User: Which surface of the target does this 69-residue minibinder cover? The target is an organic solvent tolerance-like N-terminal domain-containing protein.

Target: MTRFLAKPAAALAALVAIFTAPAFADDAFTLRCRVTETETIDSGNPASRAHVFAATLDLKARKFYVFEDSARKYQSGRIEAIHAAGTEVVQLTPPSEFRHGTERVSASGLRLDLRTLVLSEDSILRDGRMTIETDWSGACAKATFRPLPAK

Starting binder: MKKFEDMTVEELVITAFKDKYRIRYGNPSSEKIRRELIEVLEELISRDDDFNLFSYFPSLFFFLLEITA

A model of the two together, with the target as the first chain:
């Protein structure tokens, strides 16, 4: 009597069969994103502004590049490594914390939801008596492919 | 003029967020603070490490564009 052996491995196999797509079609893509930045100081009223940019992701190579077209003077040119790529969420940059004395900045890192194409990022400055929260959230859409730079 | 090239990435990032706050919500005649922030962010962009300002702190990067336009 082993009711524990009734756990359905067959359901997992069926899901795997559904997700066999051509690798060539999904190896890399370009997104155009429109995000809202919301900034809140302590518990005050949030202030918002919008940003538009493009990014190319290569999930197979685990690389990405954010195009800085409006900022030619400050282009880094550096292709980034994707921190973690799940089946539903891509963590583009790692969560981080920057500390000096009693002051710190924490950041969640850039995250992309692959189902909804929502991009998000959150950061918090604390300096002992003040908290500034800066939250990014917005929709991306697939755009004309732009290859990763050849640098 | 401060020597930002001698500061750590941690010091530069924290300074940048504080300067952004002072420019946005402080006295509007803060040309000295605006210039300091530009120098701090340009130093961060110039560093040869794994740090990318736009990827880690996109709000700072877009603020740099705003204040240099």
């Amino acid at each position: 009597m082993t009711r524990f052996l009734a756990k359905p491995a067959a359901a997992l196999a069926a899901l795997v069969a559904i997700f066999t797509a051509p690798a060539f079609a999904d190896d890399a893509f370009t997104l155009r994103c429109r995000v809202t930045e919301t900034e809140t100081i302590d518990s005050g009223n949030p202030a918002s502004r919008a940003h538009v940019f493009a990014a190319t992701l290569d999930l197979k190579a685990r690389k990405f590049y954010v195009f800085e077209d409006s900022a030619r003077k400050y282009q880094s040119g550096r292709i980034e490594a994707i921190h973690a790529a799940g089946t539903e969420v891509v963590q583009l940059t790692p969560p981080s914390e920057f500390r000096h004395g009693t002051e710190r900045v924490s950041a969640s890192g850039l995250r992309l939801d692959l189902r909804t194409l929502v991009l998000s990022e959150d950061s918090i400055l604390r300096d002992g008596r003040m908290t500034i929260e800066t939250d990014w959230s917005g929709a991306c859409a697939k755009a004309t492919f732009r290859p990763l730079p050849a640098k | 003029m401060k020597k930002f090239e001698d500061m750590t990435v941690e010091e530069l990032v924290i300074t940048a967020f504080k300067d952004k706050y002072r420019i946005r919500y402080g006295n509007p005649s803060s040309e000295k603070i605006r210039r300091e922030l530009i120098e701090v962010l340009e130093e961060l962009i110039s560093r040869d490490d794994d740090f990318n300002l736009f990827s880690y702190f996109p709000s700072l990067f877009f603020f740099l564009l705003e204040i240099t336009a």

Advisor: It covers a face of strands bearing aromatic, aliphatic and acidic side chains, plus adjoining loops and a short helix. All structures and binding effects here are computed predictions, not measurements. Each step mutates the baseline, the best binder so far.

User: Binder Ile14 touches target Arg99, His100 and Glu103, and binder Lys20 pairs with target Glu39. Does I14Y with K20M favour binding or disfavour it?

Advisor: It disfavours predicted binding, so the baseline stays. Tyr14 meets target Glu103 and Asp127 but leaves Arg99 and His100, while Met20 cannot form the salt bridge. Either loss could be responsible.

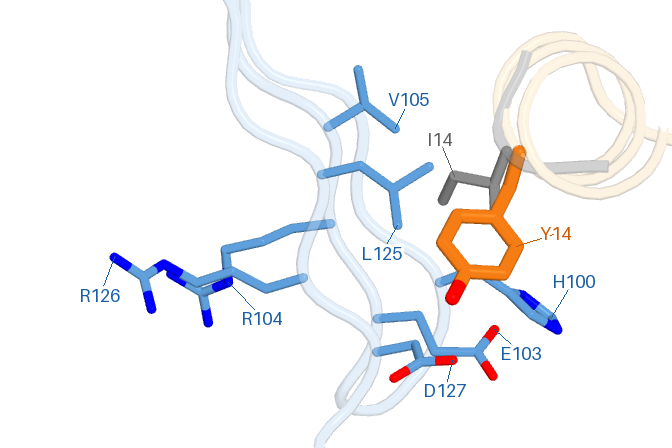
I14Y near target His100, Glu103 and Asp127, with the old side chain gray, the new orange and target residues blue. The close-ups each come from a single predicted structure, whose polar contacts are dashed; the text follows the consensus of the predictions, so the two can differ.

User: Binder Ile38 grazes target Tyr74, and binder Ser59 grazes target Glu37, Thr134 and Trp136. Is I38L with S59V a favourable change?

Advisor: It is predicted to be neutral and is not kept. Val59 rests against target Thr134 and Leu38 remains peripheral, probably burying little extra surface.

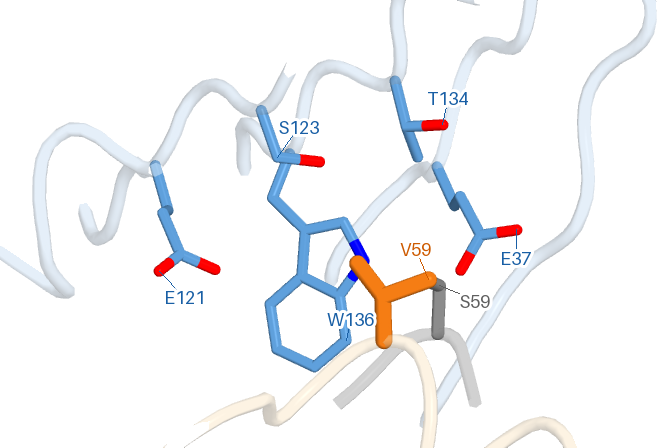
S59V near target Glu37, Thr134 and Trp136.

User: In the binder's loop, Asp49's backbone hydrogen-bonds to target Arg78, and Asn52 to target Glu80. Does D49F with N52G weaken binding?

Advisor: No, modelled binding looks unaffected, and the baseline stands. Phe49 retains the backbone bond. Gly52 loses its bond to Glu80, but binder Ser55 forms one, perhaps compensating.

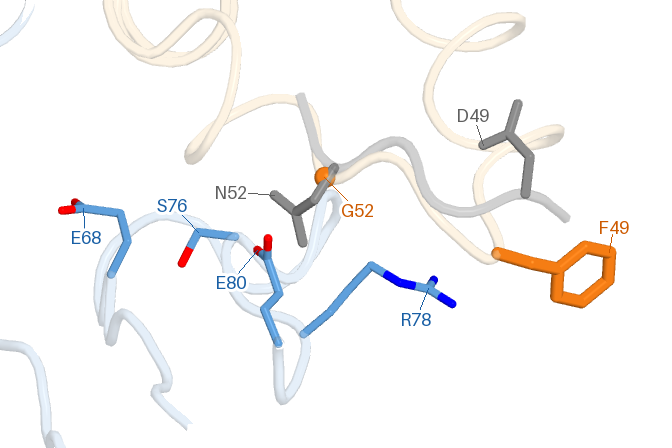
D49F and N52G near target Arg78 and Glu80.

User: Binder Tyr25 hydrogen-bonds to target Glu39 and touches Ile41; binder Asn52 bonds to target Glu80. Would Y25F with N52Q be preferred over the baseline?

Advisor: No, neither design is predicted to bind better. Both hydrogen bonds disappear, but the new side chains still touch those partners, suggesting the bonds are dispensable here.

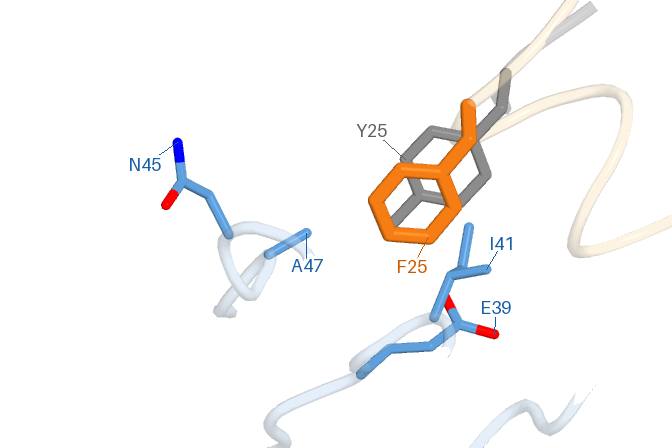
Y25F near target Glu39, Ile41 and Ala47.

User: On the binder's first helix, Glu10 touches target Phe98 and Arg99, and Phe17 touches target Val105. Is binding gained or reduced with E10D and F17V?

Advisor: Gained, by prediction, and both enter the baseline. The shorter Asp10 hydrogen-bonds to target Arg99's backbone, Val17 meets target Val105 and Leu125, and binder Ile14 adds target Phe98 and Val105. Smaller side chains may seat the helix better, though neither mutation is isolated.

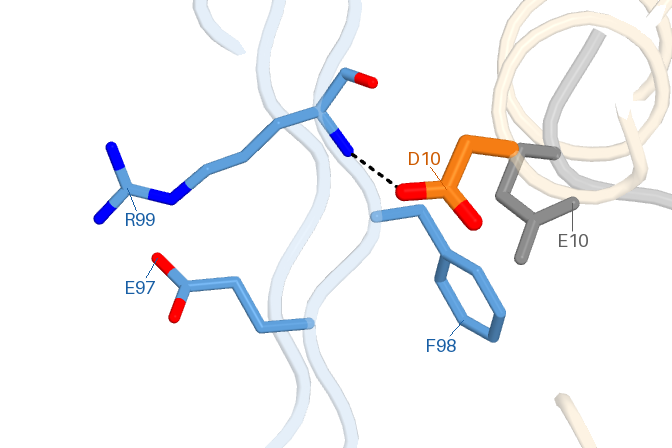
E10D near target Phe98 and Arg99.

User: Binder Asp50 brushes target Arg78, and binder Phe61 lies against target Glu68, Ala71 and Ser76. Does D50G with F61W favour binding or disfavour it?

Advisor: Neither, the prediction suggests, so neither is kept. Gly50 has no steady contact, and Trp61 shifts to target Tyr74 and Gln75, apparently an even exchange.

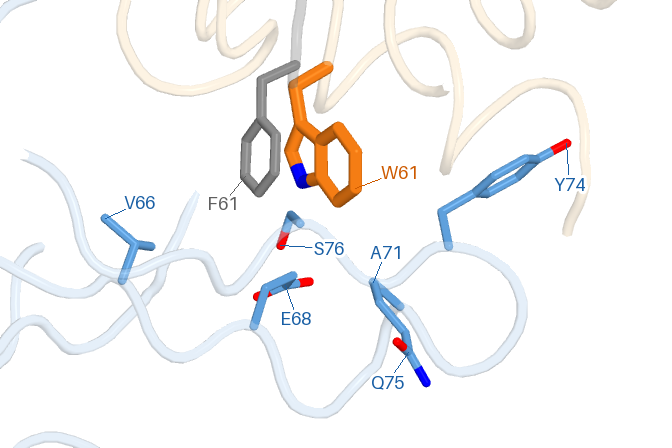
F61W near target Glu68, Tyr74 and Gln75.

User: Binder Pro58 and Ser59, in the third helix, both touch target Trp136, the proline also reaching Leu110 and Glu121. Is P58R with S59K favourable?

Advisor: It is computed as neutral, leaving the baseline unchanged. Arg58 forms a salt bridge with target Glu80 and Lys59 with target Glu121, while binder Asn52 loses Glu80. Stripping water from these charges may cancel the gain.

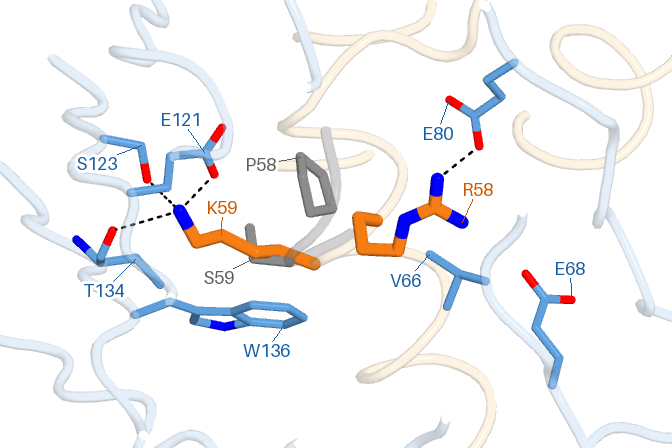
P58R and S59K near target Glu80, Glu121 and Trp136.

User: Binder Asp50 and Phe51 skim target Arg78, the latter also Gln75. Does D50N with F51L weaken binding?

Advisor: No, predicted binding holds level, and the baseline stays. Asn50 remains marginal and Leu51 has no lasting contact, so there was probably little to lose.

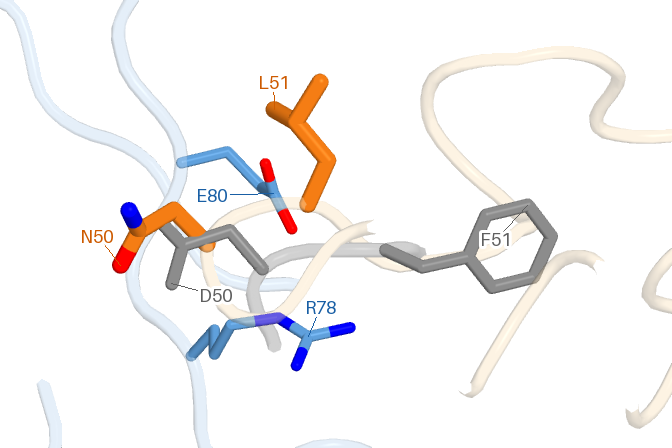
D50N and F51L near target Arg78 and Glu80, with the old binder overlaid on the new pose.

User: Binder Glu11 hydrogen-bonds to target His100, and binder Leu64 leans on target Tyr74. Would E11N with L64Y be preferred?

Advisor: No, the baseline is expected to bind better. The shorter Asn11 touches His100 without the bond, and Tyr64 finds no steady partner. Lost reach or excess bulk could explain it.

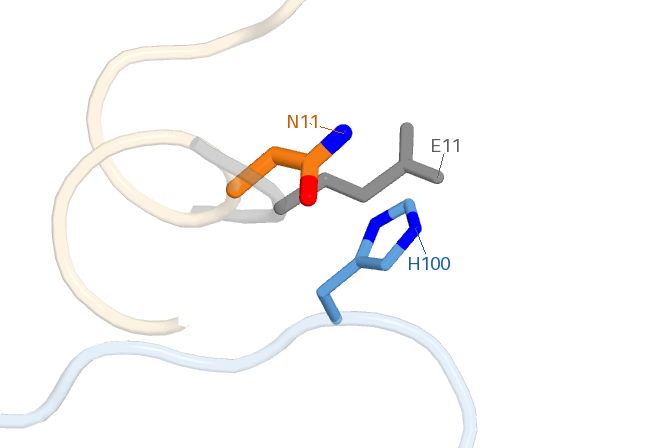
E11N beside target His100.

User: In the binder's loop, Tyr56 touches target Phe98, and Phe57 touches target Val105, Ala107 and Ser123. Is binding gained or reduced with Y56L and F57L?

Advisor: Predicted binding is gained, and both carry forward. Leu56 keeps Phe98, while Leu57 only brushes the former partners. The contacts do not explain the improvement.

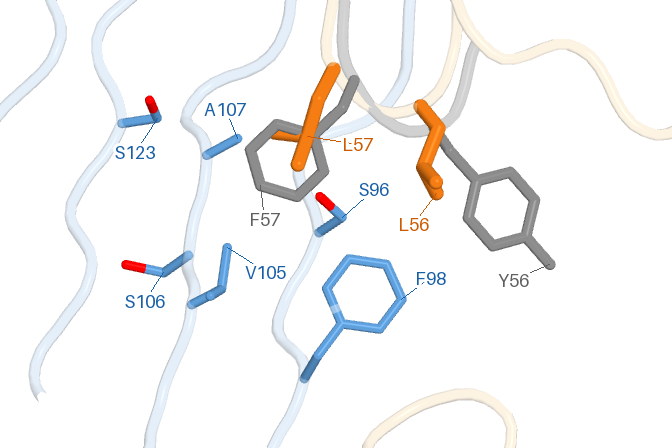
Y56L and F57L near target Phe98, Val105 and Ala107.

User: Binder Asp10 touches target Phe98 and bonds to Arg99's backbone; binder Phe61 touches target Glu68, Gln75 and Ser76. Does D10N with F61Y favour binding or disfavour it?

Advisor: Neither, as modelled, so the baseline stands. Asn10 preserves the bond, which needs no charge, and Tyr61 meets target Tyr74 and Gln75. Similar shapes seem to serve equally.

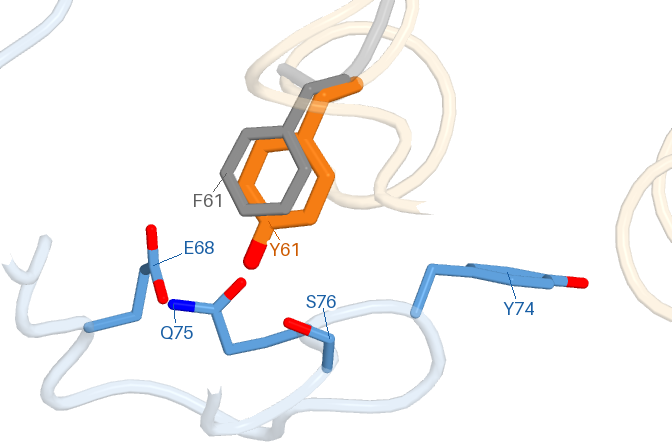
F61Y near target Glu68, Tyr74 and Gln75.

User: Binder Arg24 pairs with target Glu37 and Glu39, close to the like-charged Arg49. Binder Phe62 contacts target His51, Phe53 and Trp136, and binder Asp10 still holds Phe98 and Arg99. Are D10T, R24M and F62L together favourable?

Advisor: No, they are predicted to be strongly unfavourable and are dropped. Thr10 loses the backbone bond, Met24 the salt bridges, and Leu62 the contact with His51. Losing charge pairing and aromatic packing probably matters, but the effects cannot be separated.

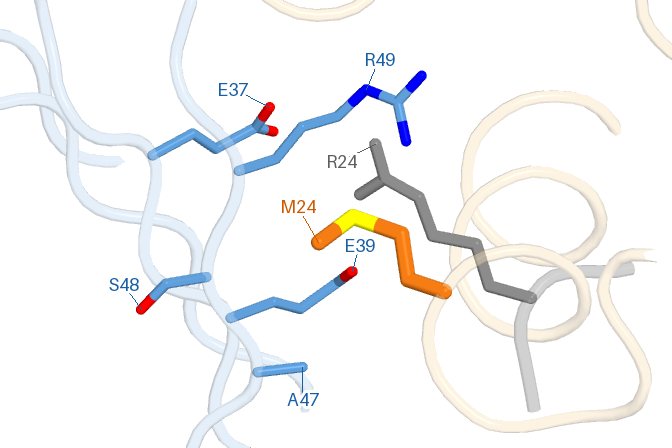
R24M near target Glu37, Glu39 and Arg49.

User: Binder Tyr25 bonds to target Glu39 and touches Ile41, while binder Asp50 now pairs with target Arg78. Does Y25H with D50H weaken binding?

Advisor: No, computed binding is about the same, and neither is kept. His25 preserves the hydrogen bond. His50 loses the salt bridge, perhaps offset by one between binder Lys20 and target Glu37.

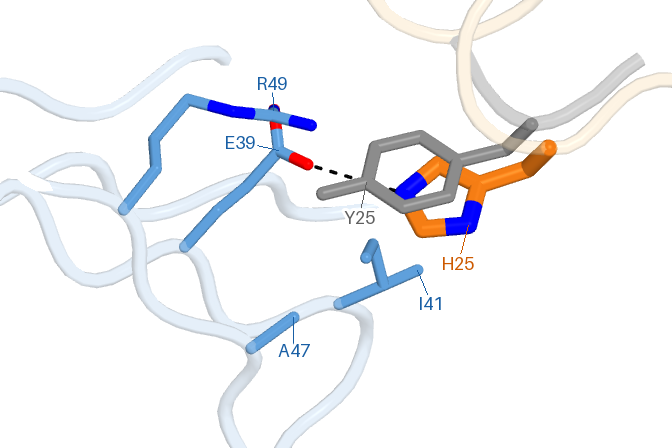
Y25H near target Glu39 and Ile41.

User: Binder Tyr21 covers target Ile41, Met130 and Ile132; binder Phe61 touches target Glu68, Gln75 and Ser76. Would Y21Q with F61L be preferred?

Advisor: No, the baseline binds better in the prediction. Gln21 loses Met130, and Leu61 only skims target Glu68 and Tyr74. One or both positions may need a broad ring.

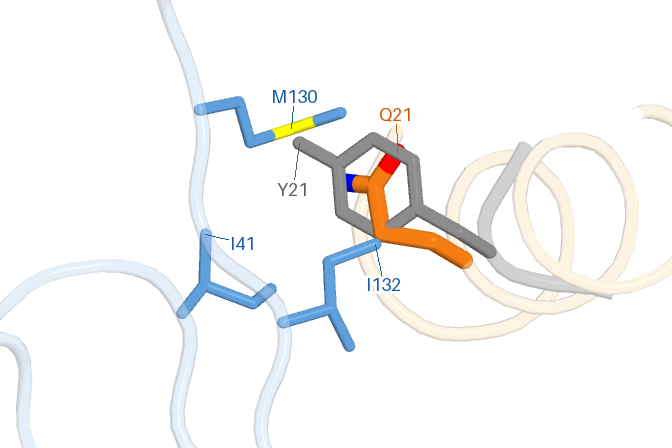
Y21Q near target Ile41, Met130 and Ile132.

User: On the binder, Arg34 has no steady contact, Ser55 grazes target Phe64, Glu80 and Thr93, and Glu66 grazes target Arg49. Is binding gained or reduced with R34K, S55A and E66R?

Advisor: Gained, as computed, and all three join the baseline. Ala55 hydrogen-bonds backbone to backbone with target Leu110, and binder Asp50 bonds to target Arg78's backbone. Lys34 and Arg66 make no steady contact. The loop may settle better, but no single mutation can take the credit.

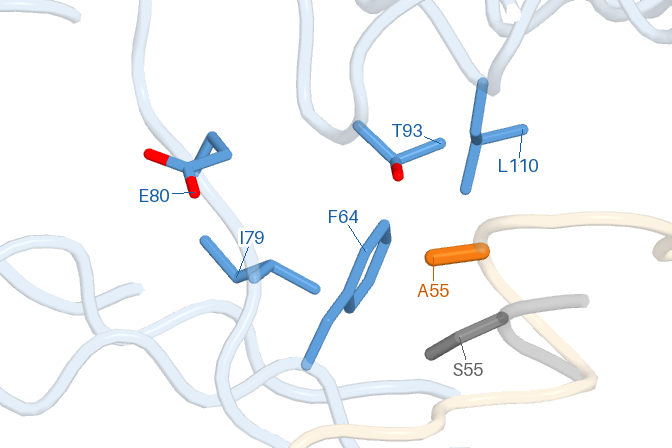
S55A near target Phe64, Thr93 and Leu110.

User: Binder Asp50 holds target Arg78 by a salt bridge and a hydrogen bond, and binder Asn52 bonds to the backbone of target Gln75 and Gly77. Does D50P with N52G favour binding or disfavour it?

Advisor: It disfavours modelled binding, so the baseline stays. Pro50 and Gly52 bond only through their backbones, to target Arg78 and Glu80 respectively. Both positions tolerate earlier mutations, including N52G, so the rearranged loop may depend more on these side chains, or proline may strain it.

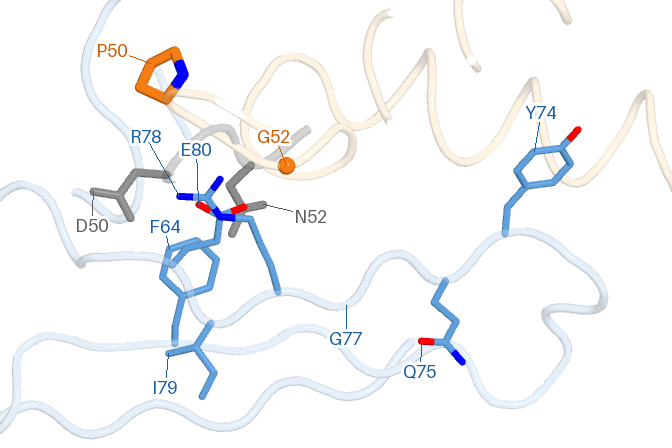
D50P and N52G near target Gln75, Gly77, Arg78 and Glu80.

User: Binder Phe62 nestles among target His51, Phe53, Val66 and Trp136, and binder Leu64 touches target Tyr74. Is F62S with L64W favourable?

Advisor: No, predicted binding is far worse. Ser62 merely brushes His51, and Trp64 moves to target Lys73. Vacating the aromatic patch is a likely cause, though bulk at binder position 64 may contribute.

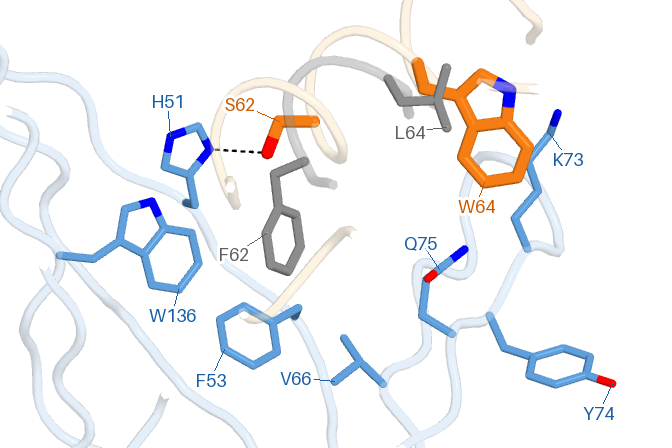
F62S and L64W near target His51, Phe53, Tyr74 and Trp136.

User: Which design is best overall?

Advisor: The one carrying E10D, F17V, R34K, S55A, Y56L, F57L and E66R. It is predicted to bind far better than the start, with a confidently modelled interface.

Final binder: MKKFEDMTVDELVITAVKDKYRIRYGNPSSEKIKRELIEVLEELISRDDDFNLFALLPSLFFFLLRITA

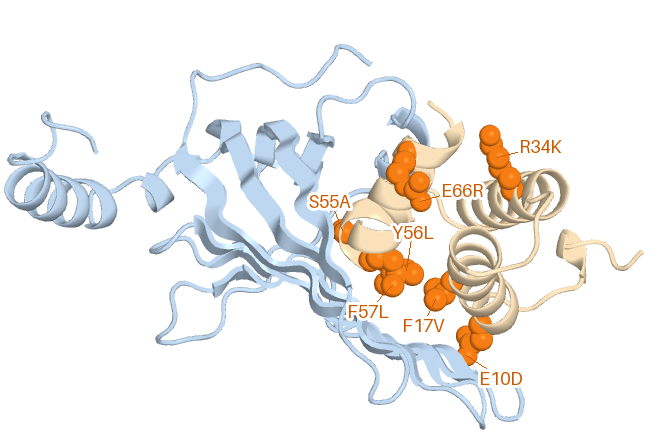
The final complex, with the target pale blue, the binder pale orange and mutated side chains as orange spheres.

User: What does this target want from a binder?

Advisor: Mutations come in groups, so single-position preferences are inferences. On the binder's first helix, the predictions favour Asp or Asn at 10 for target Arg99's backbone, Glu11 for target His100, and aliphatic Ile14 and Val17 around target Val105. They also favour positive Lys20 and Arg24 opposite target Glu37 and Glu39, and a ring at 21 over target Ile132.

In the binder's loop, they favour polar Asp50 and Asn52 along target Gln75 to Arg78, a small Ala55, and leucines at 56 and 57. On the third helix, they favour an aromatic residue at 61, Phe62 against target His51, Phe53 and Trp136, and Leu64 beside target Tyr74.

They argue against removing the positive charges at binder positions 20 and 24, large rings at 14 or 64, and proline at 50 combined with glycine at 52. Both of the largest predicted losses include replacing binder Phe62.